Nanobody variants against a FeoA-like protein

A leucine on one strand of the target offers a binder both a backbone to hydrogen-bond with and a nonpolar side chain to rest against. The target is a ferrous iron transporter FeoA-like domain-containing protein from Methanosarcinaceae. Every structure and outcome here is a computed prediction, not a laboratory measurement.

Target sequence: MIAENSHLSLNPSLKTTTLSSMEPKKAGKISHLETKNTGILQKLIAMGILPGMPVTLLRRSPSYLFEVDQTRYAVDREIANHIYVSY

Starting nanobody: QLQLVESGGGLVQAGGSLRLSCTASGFSMVMGWFRQGPGKEREFVASILWEIGTTYYADSVKGRFTISRDNAKNTLYLQMNSLKSEDTAVYYCAASDSIKLGLEPRPSNYDYWGKGTRVTVSS

Computed backbone of the complex, before any changes:
Amino acid sequence: MIAENSHLSLNPSLKTTTLSSMEPKKAGKISHLETKNTGILQKLIAMGILPGMPVTLLRRSPSYLFEVDQTRYAVDREIANHIYVSY
Amino acid sequence: QLQLVESGGGLVQAGGSLRLSCTASGFSMVMGWFRQGPGKEREFVASILWEIGTTYYADSVKGRFTISRDNAKNTLYLQMNSLKSEDTAVYYCAASDSIKLGLEPRPSNYDYWGKGTRVTVSS
């Protein structure tokens, strides 16, 4: 008997949302950065916040506290809205 | 309303080279090249983050094509070397008001388009 899930793709429940809408305490990955502001992009790159890196949102208030590769960051909603995450 | 005008298309033999140009009427965050072969959908070729200068290439053209820009002339270039028959297409200049770092480029990610310039690679 061939198991039905021998070629079954695992649930492709990867959902993409902004960091500001991410569920706290869930592990995710930065899927992309999107902005109309080169300064914001350069700041995120300089902070080491890059596509493909693991991310966890720790809390949303009073600021967005999150962890990327064992470094913690606190940003306002404007910055958090430019970081897209999948999980 | 950003206007994009391509030039430099033509007929070239396989193994040859061609340089495309695209003059923009204003500023954008990202510019790039797409192409559409006969009976195919538009596909990504190359792009550049305008201010930063970072470049991206489709795997099919990497090592053969070079994207560049001249800020003073608001002009985007595509140097195409080692041309193959599969490079035959209408080449489109495209621009976007936003940067999407980390996503595979799609036509829907670009806000402005030129009318295209035809490149034919003969064997």

That leucine is target Leu33. Numbering runs sequentially along each chain, without an antibody scheme. All mutations are in the binder, and each trial is made from and compared with the current lead, initially the starting nanobody.

1. Binder Ile99 pairs backbones with target Thr35 and touches Leu41, while binder Gly102 skims target Ser31, His32 and Pro51. What are I99L and G102H together likely to do to binding? Likely diminish it greatly. No reliable pose emerges. Altered branching at 99 or crowding at 102 could be responsible.

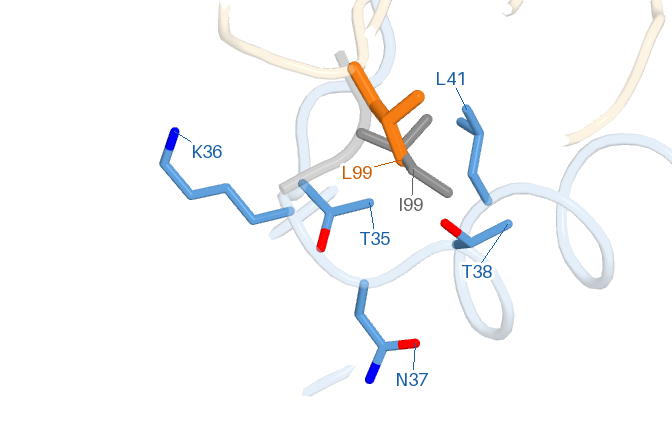
I99L near target Thr35, Thr38 and Leu41, with the old side chain gray, the new one orange and target residues blue. Each close-up shows one of several predicted models, with close polar atoms joined by dashes; the text counts only contacts that most of the models share.

2. Binder Arg106 has no lasting contact with the target. Does R106F improve complementarity? Yes, predicted binding improves greatly, and this becomes the current lead. The pose shifts and Phe106 lies against target Pro12, probably because an aromatic face suits proline's nonpolar ring.

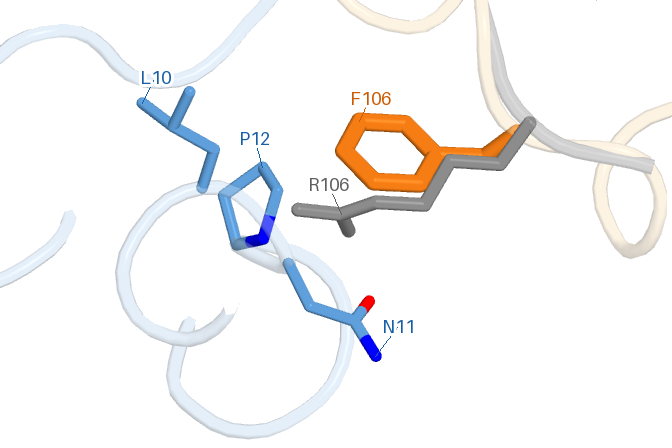
R106F near target Leu10, Asn11 and Pro12, with the old binder laid onto the new pose.

3. Binder Leu101 pairs backbones with target Leu33 and nestles among Leu33, Leu41, Ile45 and Pro51. Does the L101F variant bind more tightly or more loosely? Neither; it is predicted to bind about as well, so Leu101 stays. Phenylalanine keeps those contacts, suggesting that the patch accepts a larger hydrophobe. In a shifted pose, binder Ser98 gains a hydrogen bond to target Glu34, while binder Ile52 and Phe106 leave target Gln42 and Pro12, respectively.

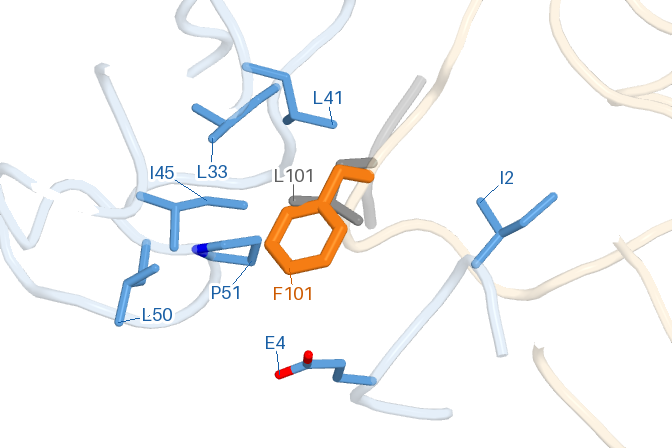
L101F among target Leu33, Leu41, Ile45 and Pro51.

4. Binder Ile99 and Leu101 both bond to the target strand's backbone and touch target Leu41. Would I99L with L101F be a gain or a loss? A large predicted loss, with no dependable pose. Since L101F alone is tolerated, suspicion falls on Leu99, or on the two side chains competing for room.

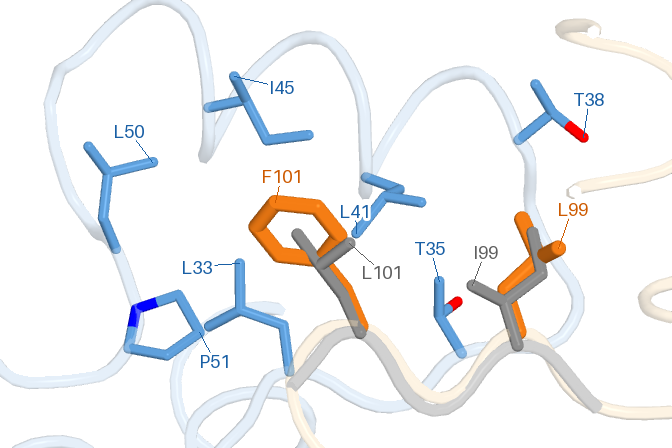
I99L and L101F near target Leu33, Thr35, Leu41 and Ile45.

5. Binder Glu51 touches and hydrogen-bonds to target Thr38, and binder Ile99 meets Leu41 on the same helix. How are E51L and I99N likely to affect binding? They likely diminish it sharply. The binder cannot be placed with confidence, perhaps because a polar contact turns greasy while a greasy one turns polar.

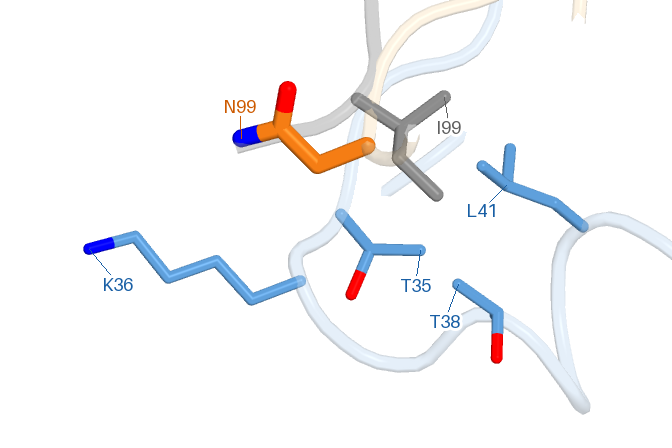
I99N near target Thr35, Thr38 and Leu41.

6. Binder Ser98 rests against target Lys36. Does S98T make a better fit? Yes, modelled binding improves, and Thr98 joins the current lead. It touches target Glu34 as well as Lys36, plausibly because its extra methyl group fills a small gap.

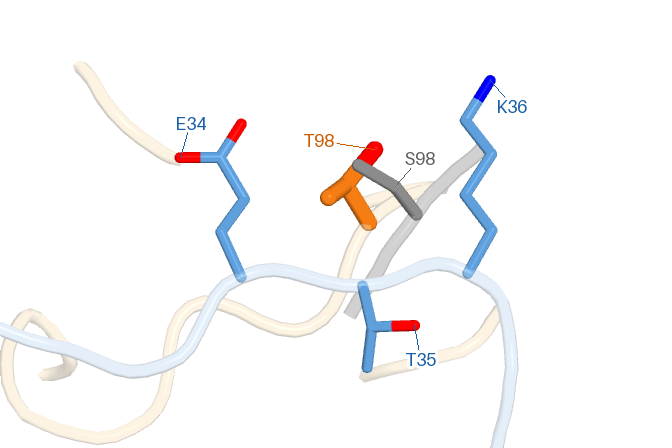
S98T beside target Glu34, Thr35 and Lys36.

7. Binder Glu51 bonds to target Thr38, and binder Phe106 covers target Pro12. Do E51A and F106L tighten or loosen binding? The prediction is much looser. The pose moves, Ala51 hardly reaches Thr38, Leu106 finds no stable partner, and binder Ser108 loses its hydrogen bond to target Asn11. Both replacements may be too small, though their effects cannot be separated.

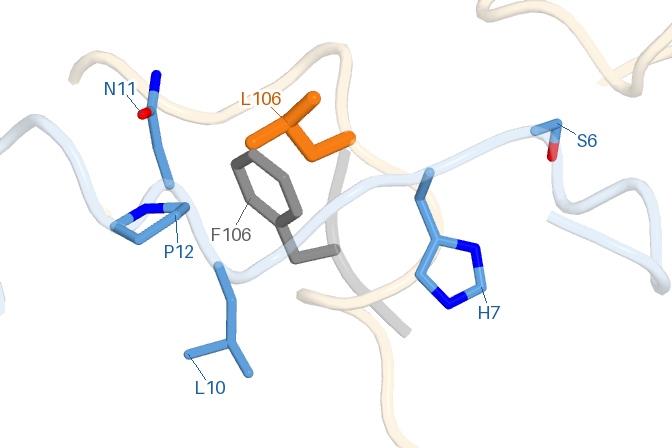
F106L near target Leu10, Asn11 and Pro12.

8. Binder Met29 leans on target Lys36, and binder Lys100 on target Glu34. Would M29K with K100R be a gain or a loss? A computed gain, and both carry forward. With the old contacts intact, Lys29 adds a hydrogen bond to the backbone of Lys36, and Arg100 forms a salt bridge with Glu34. Either polar link, or both, could explain the gain.

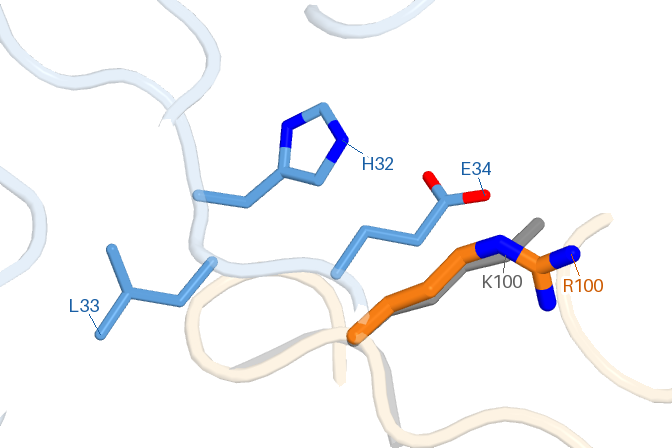
K100R beside target His32, Leu33 and Glu34.

9. Binder Thr98 sits against target Glu34 and Lys36. What is T98L likely to do to binding? Likely diminish it. Leu98 also reaches target Thr35, but binder Asn109 loses a hydrogen bond to target Asn11. A bulky hydrophobe may be a poor match for this charged stretch.

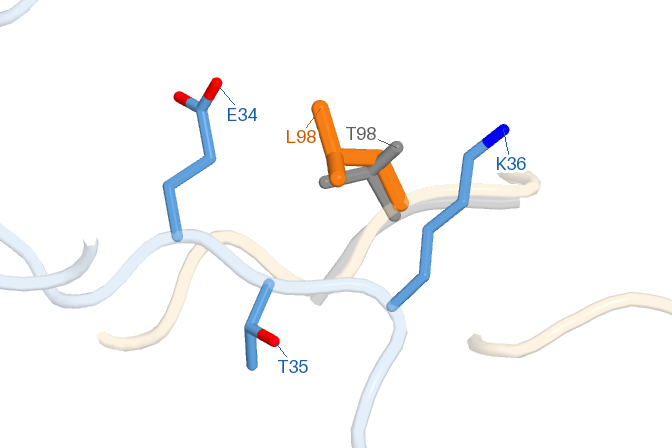
T98L beside target Glu34, Thr35 and Lys36.

10. Binder Ile99 holds target Thr35 by the backbone and presses on Leu41. Does I99N alone improve complementarity? No, predicted binding worsens. Asn99 keeps those contacts and adds hydrogen bonds to target Thr38 and the Thr35 backbone. The pose shifts, creating contacts nearby but parting binder Phe106 from target Leu10 and Pro12, and binder Asn109 from target Asn11. The local gains apparently fail to repay those losses.

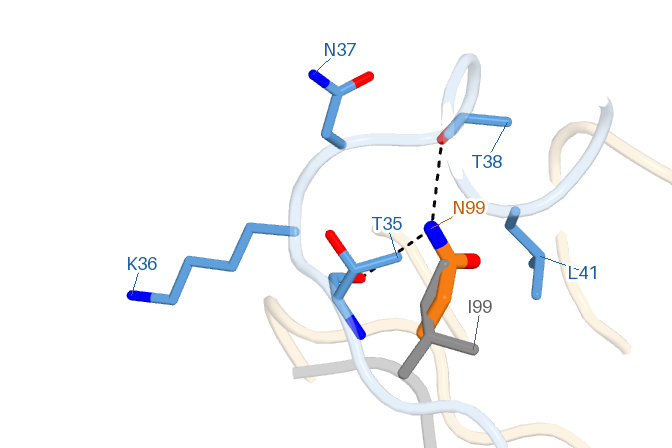
I99N near target Thr35, Asn37, Thr38 and Leu41.

11. Binder Gly102 only brushes target Ser31, His32 and Pro51. Does the G102N variant bind more tightly or more loosely than the current lead? Far more loosely, by prediction. Asn102 meets His32 in a shifted pose, binder Leu103 trades target Pro12 and His32 for Pro51, and binder Glu51 loses its packing against target Thr38. There seems to be little room for a side chain here, which also fits the trial containing G102H.

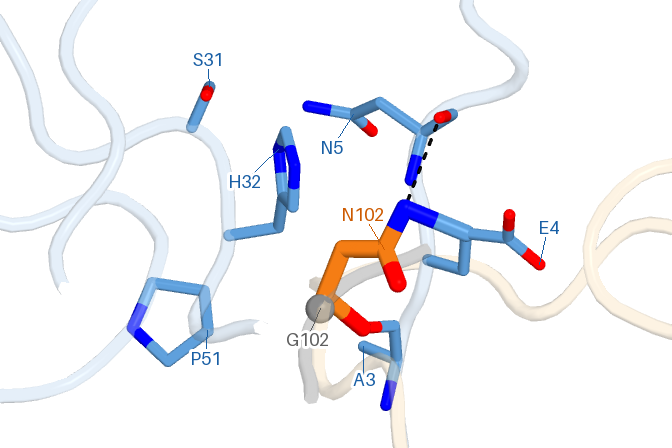
G102N near target Ser31, His32 and Pro51.

12. Binder Lys29 bonds to target Lys36, and binder Phe106 spans target Leu10, Asn11 and Pro12. Would K29G with F106D be a gain or a loss? An expected loss. Neither new residue holds a contact, and the shifted binder also loses Leu103's contact with target Pro12 and Asn109's bond to target Asn11. Removing either the long chain or the ring could account for this.

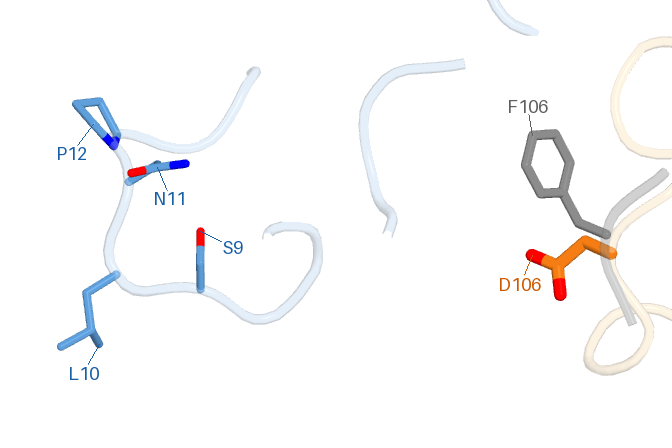
F106D near target Ser9, Leu10, Asn11 and Pro12.

13. Binder Arg100 makes a salt bridge with target Glu34. What is R100S likely to do to binding? Likely weaken it. Ser100 scarcely reaches target Leu33 or Glu34, and binder Asn109 lets go of target Asn11. Serine presumably lacks the length and charge to engage the glutamate.

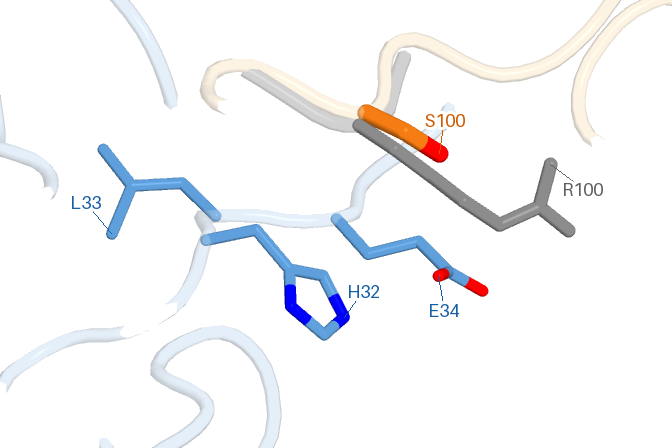
R100S beside target His32, Leu33 and Glu34.

14. Binder Glu51 hydrogen-bonds to target Thr38, while binder Asp97 grazes target Lys36. Do E51R and D97G improve the fit? No, modelled binding worsens. Arg51 makes only glancing contact with Thr38, and Gly97 remains marginal. The lost hydrogen bond may matter, as may a floppier binder loop.

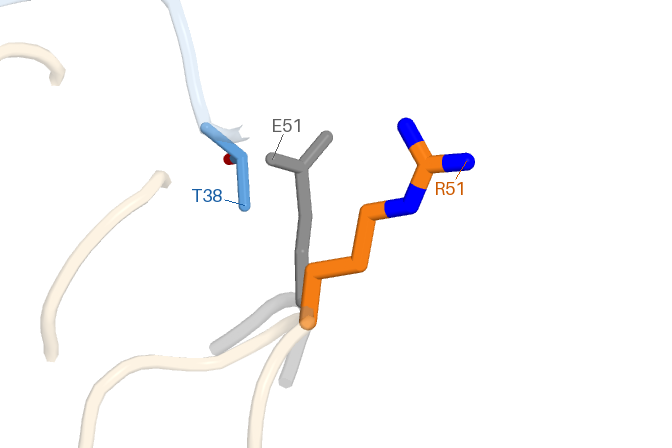
E51R beside target Thr38.

15. Binder Leu101 occupies the patch formed by target Leu33, Leu41, Ile45 and Pro51. Is binding tighter or looser with L101R? It is predicted to be far looser, and no trustworthy pose remains. Burying a charge among nonpolar side chains is probably too costly.

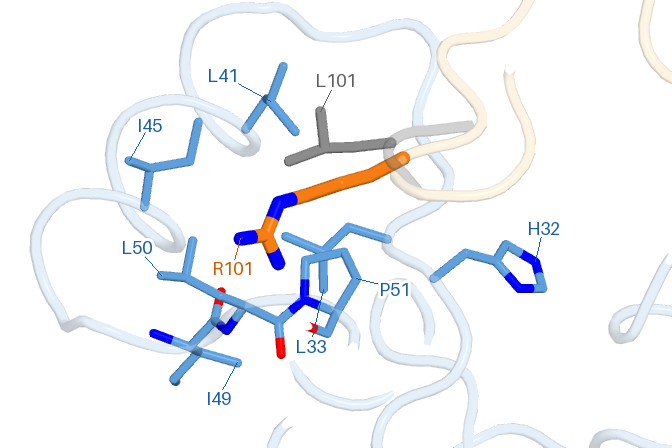
L101R among target Leu33, Leu41, Ile45 and Pro51, with the variant laid onto the earlier design's pose.

16. Binder Leu103 touches target Pro12 and His32. Would L103F be a gain or a loss? A predicted loss. Phe103 keeps both partners, but the pose shifts and binder Asn109 loses its bond to target Asn11. The larger ring may nudge the binder out of place.

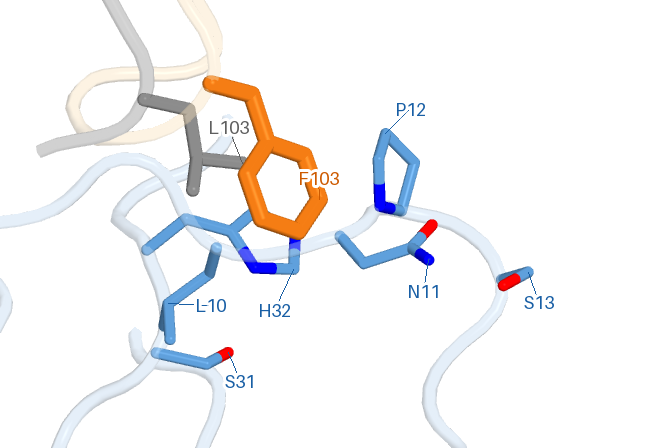
L103F near target Asn11, Pro12 and His32.

The best design of the series comes from trial 8. It carries M29K, S98T, K100R and R106F, has a confidently modelled interface, and is predicted to bind far better than the start.

Final sequence: QLQLVESGGGLVQAGGSLRLSCTASGFSKVMGWFRQGPGKEREFVASILWEIGTTYYADSVKGRFTISRDNAKNTLYLQMNSLKSEDTAVYYCAASDTIRLGLEPFPSNYDYWGKGTRVTVSS

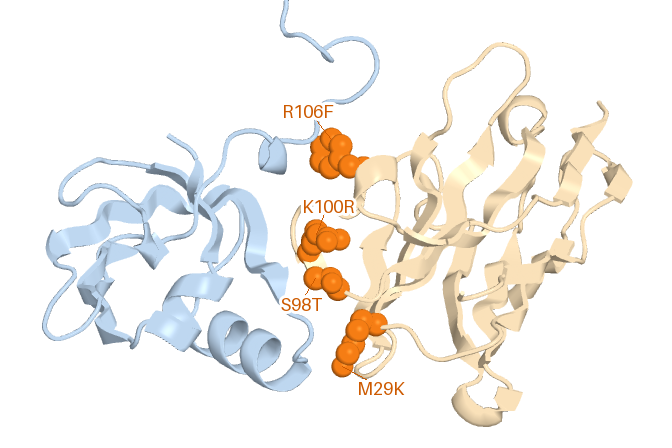
The final complex, with the target pale blue, the binder pale orange and the side chains that differ from the start as orange spheres.

What does this target want from a binder? The predictions favor a loop that pairs backbones with target Leu33 and Thr35 and sets hydrophobic side chains against the neighboring helix. In the binder, that means isoleucine at 99 and leucine or phenylalanine at 101, followed by glycine at 102 and leucine at 103.

Around that core, they favor a compact threonine at 98 and a long positive side chain at 100 for target Glu34, plus an aromatic ring at 106 over target Pro12. Hydrogen bonds complete the rim: binder Lys29 to the backbone of target Lys36, binder Glu51 to target Thr38, and binder Ser108 and Asn109 to target Asn11.

They disfavor a positive charge at 101, a side chain at 102, more bulk at 98 or 103, a short residue at 100, and extra polar contacts at 99 that cost the binder its hold on target Leu10 to Pro12.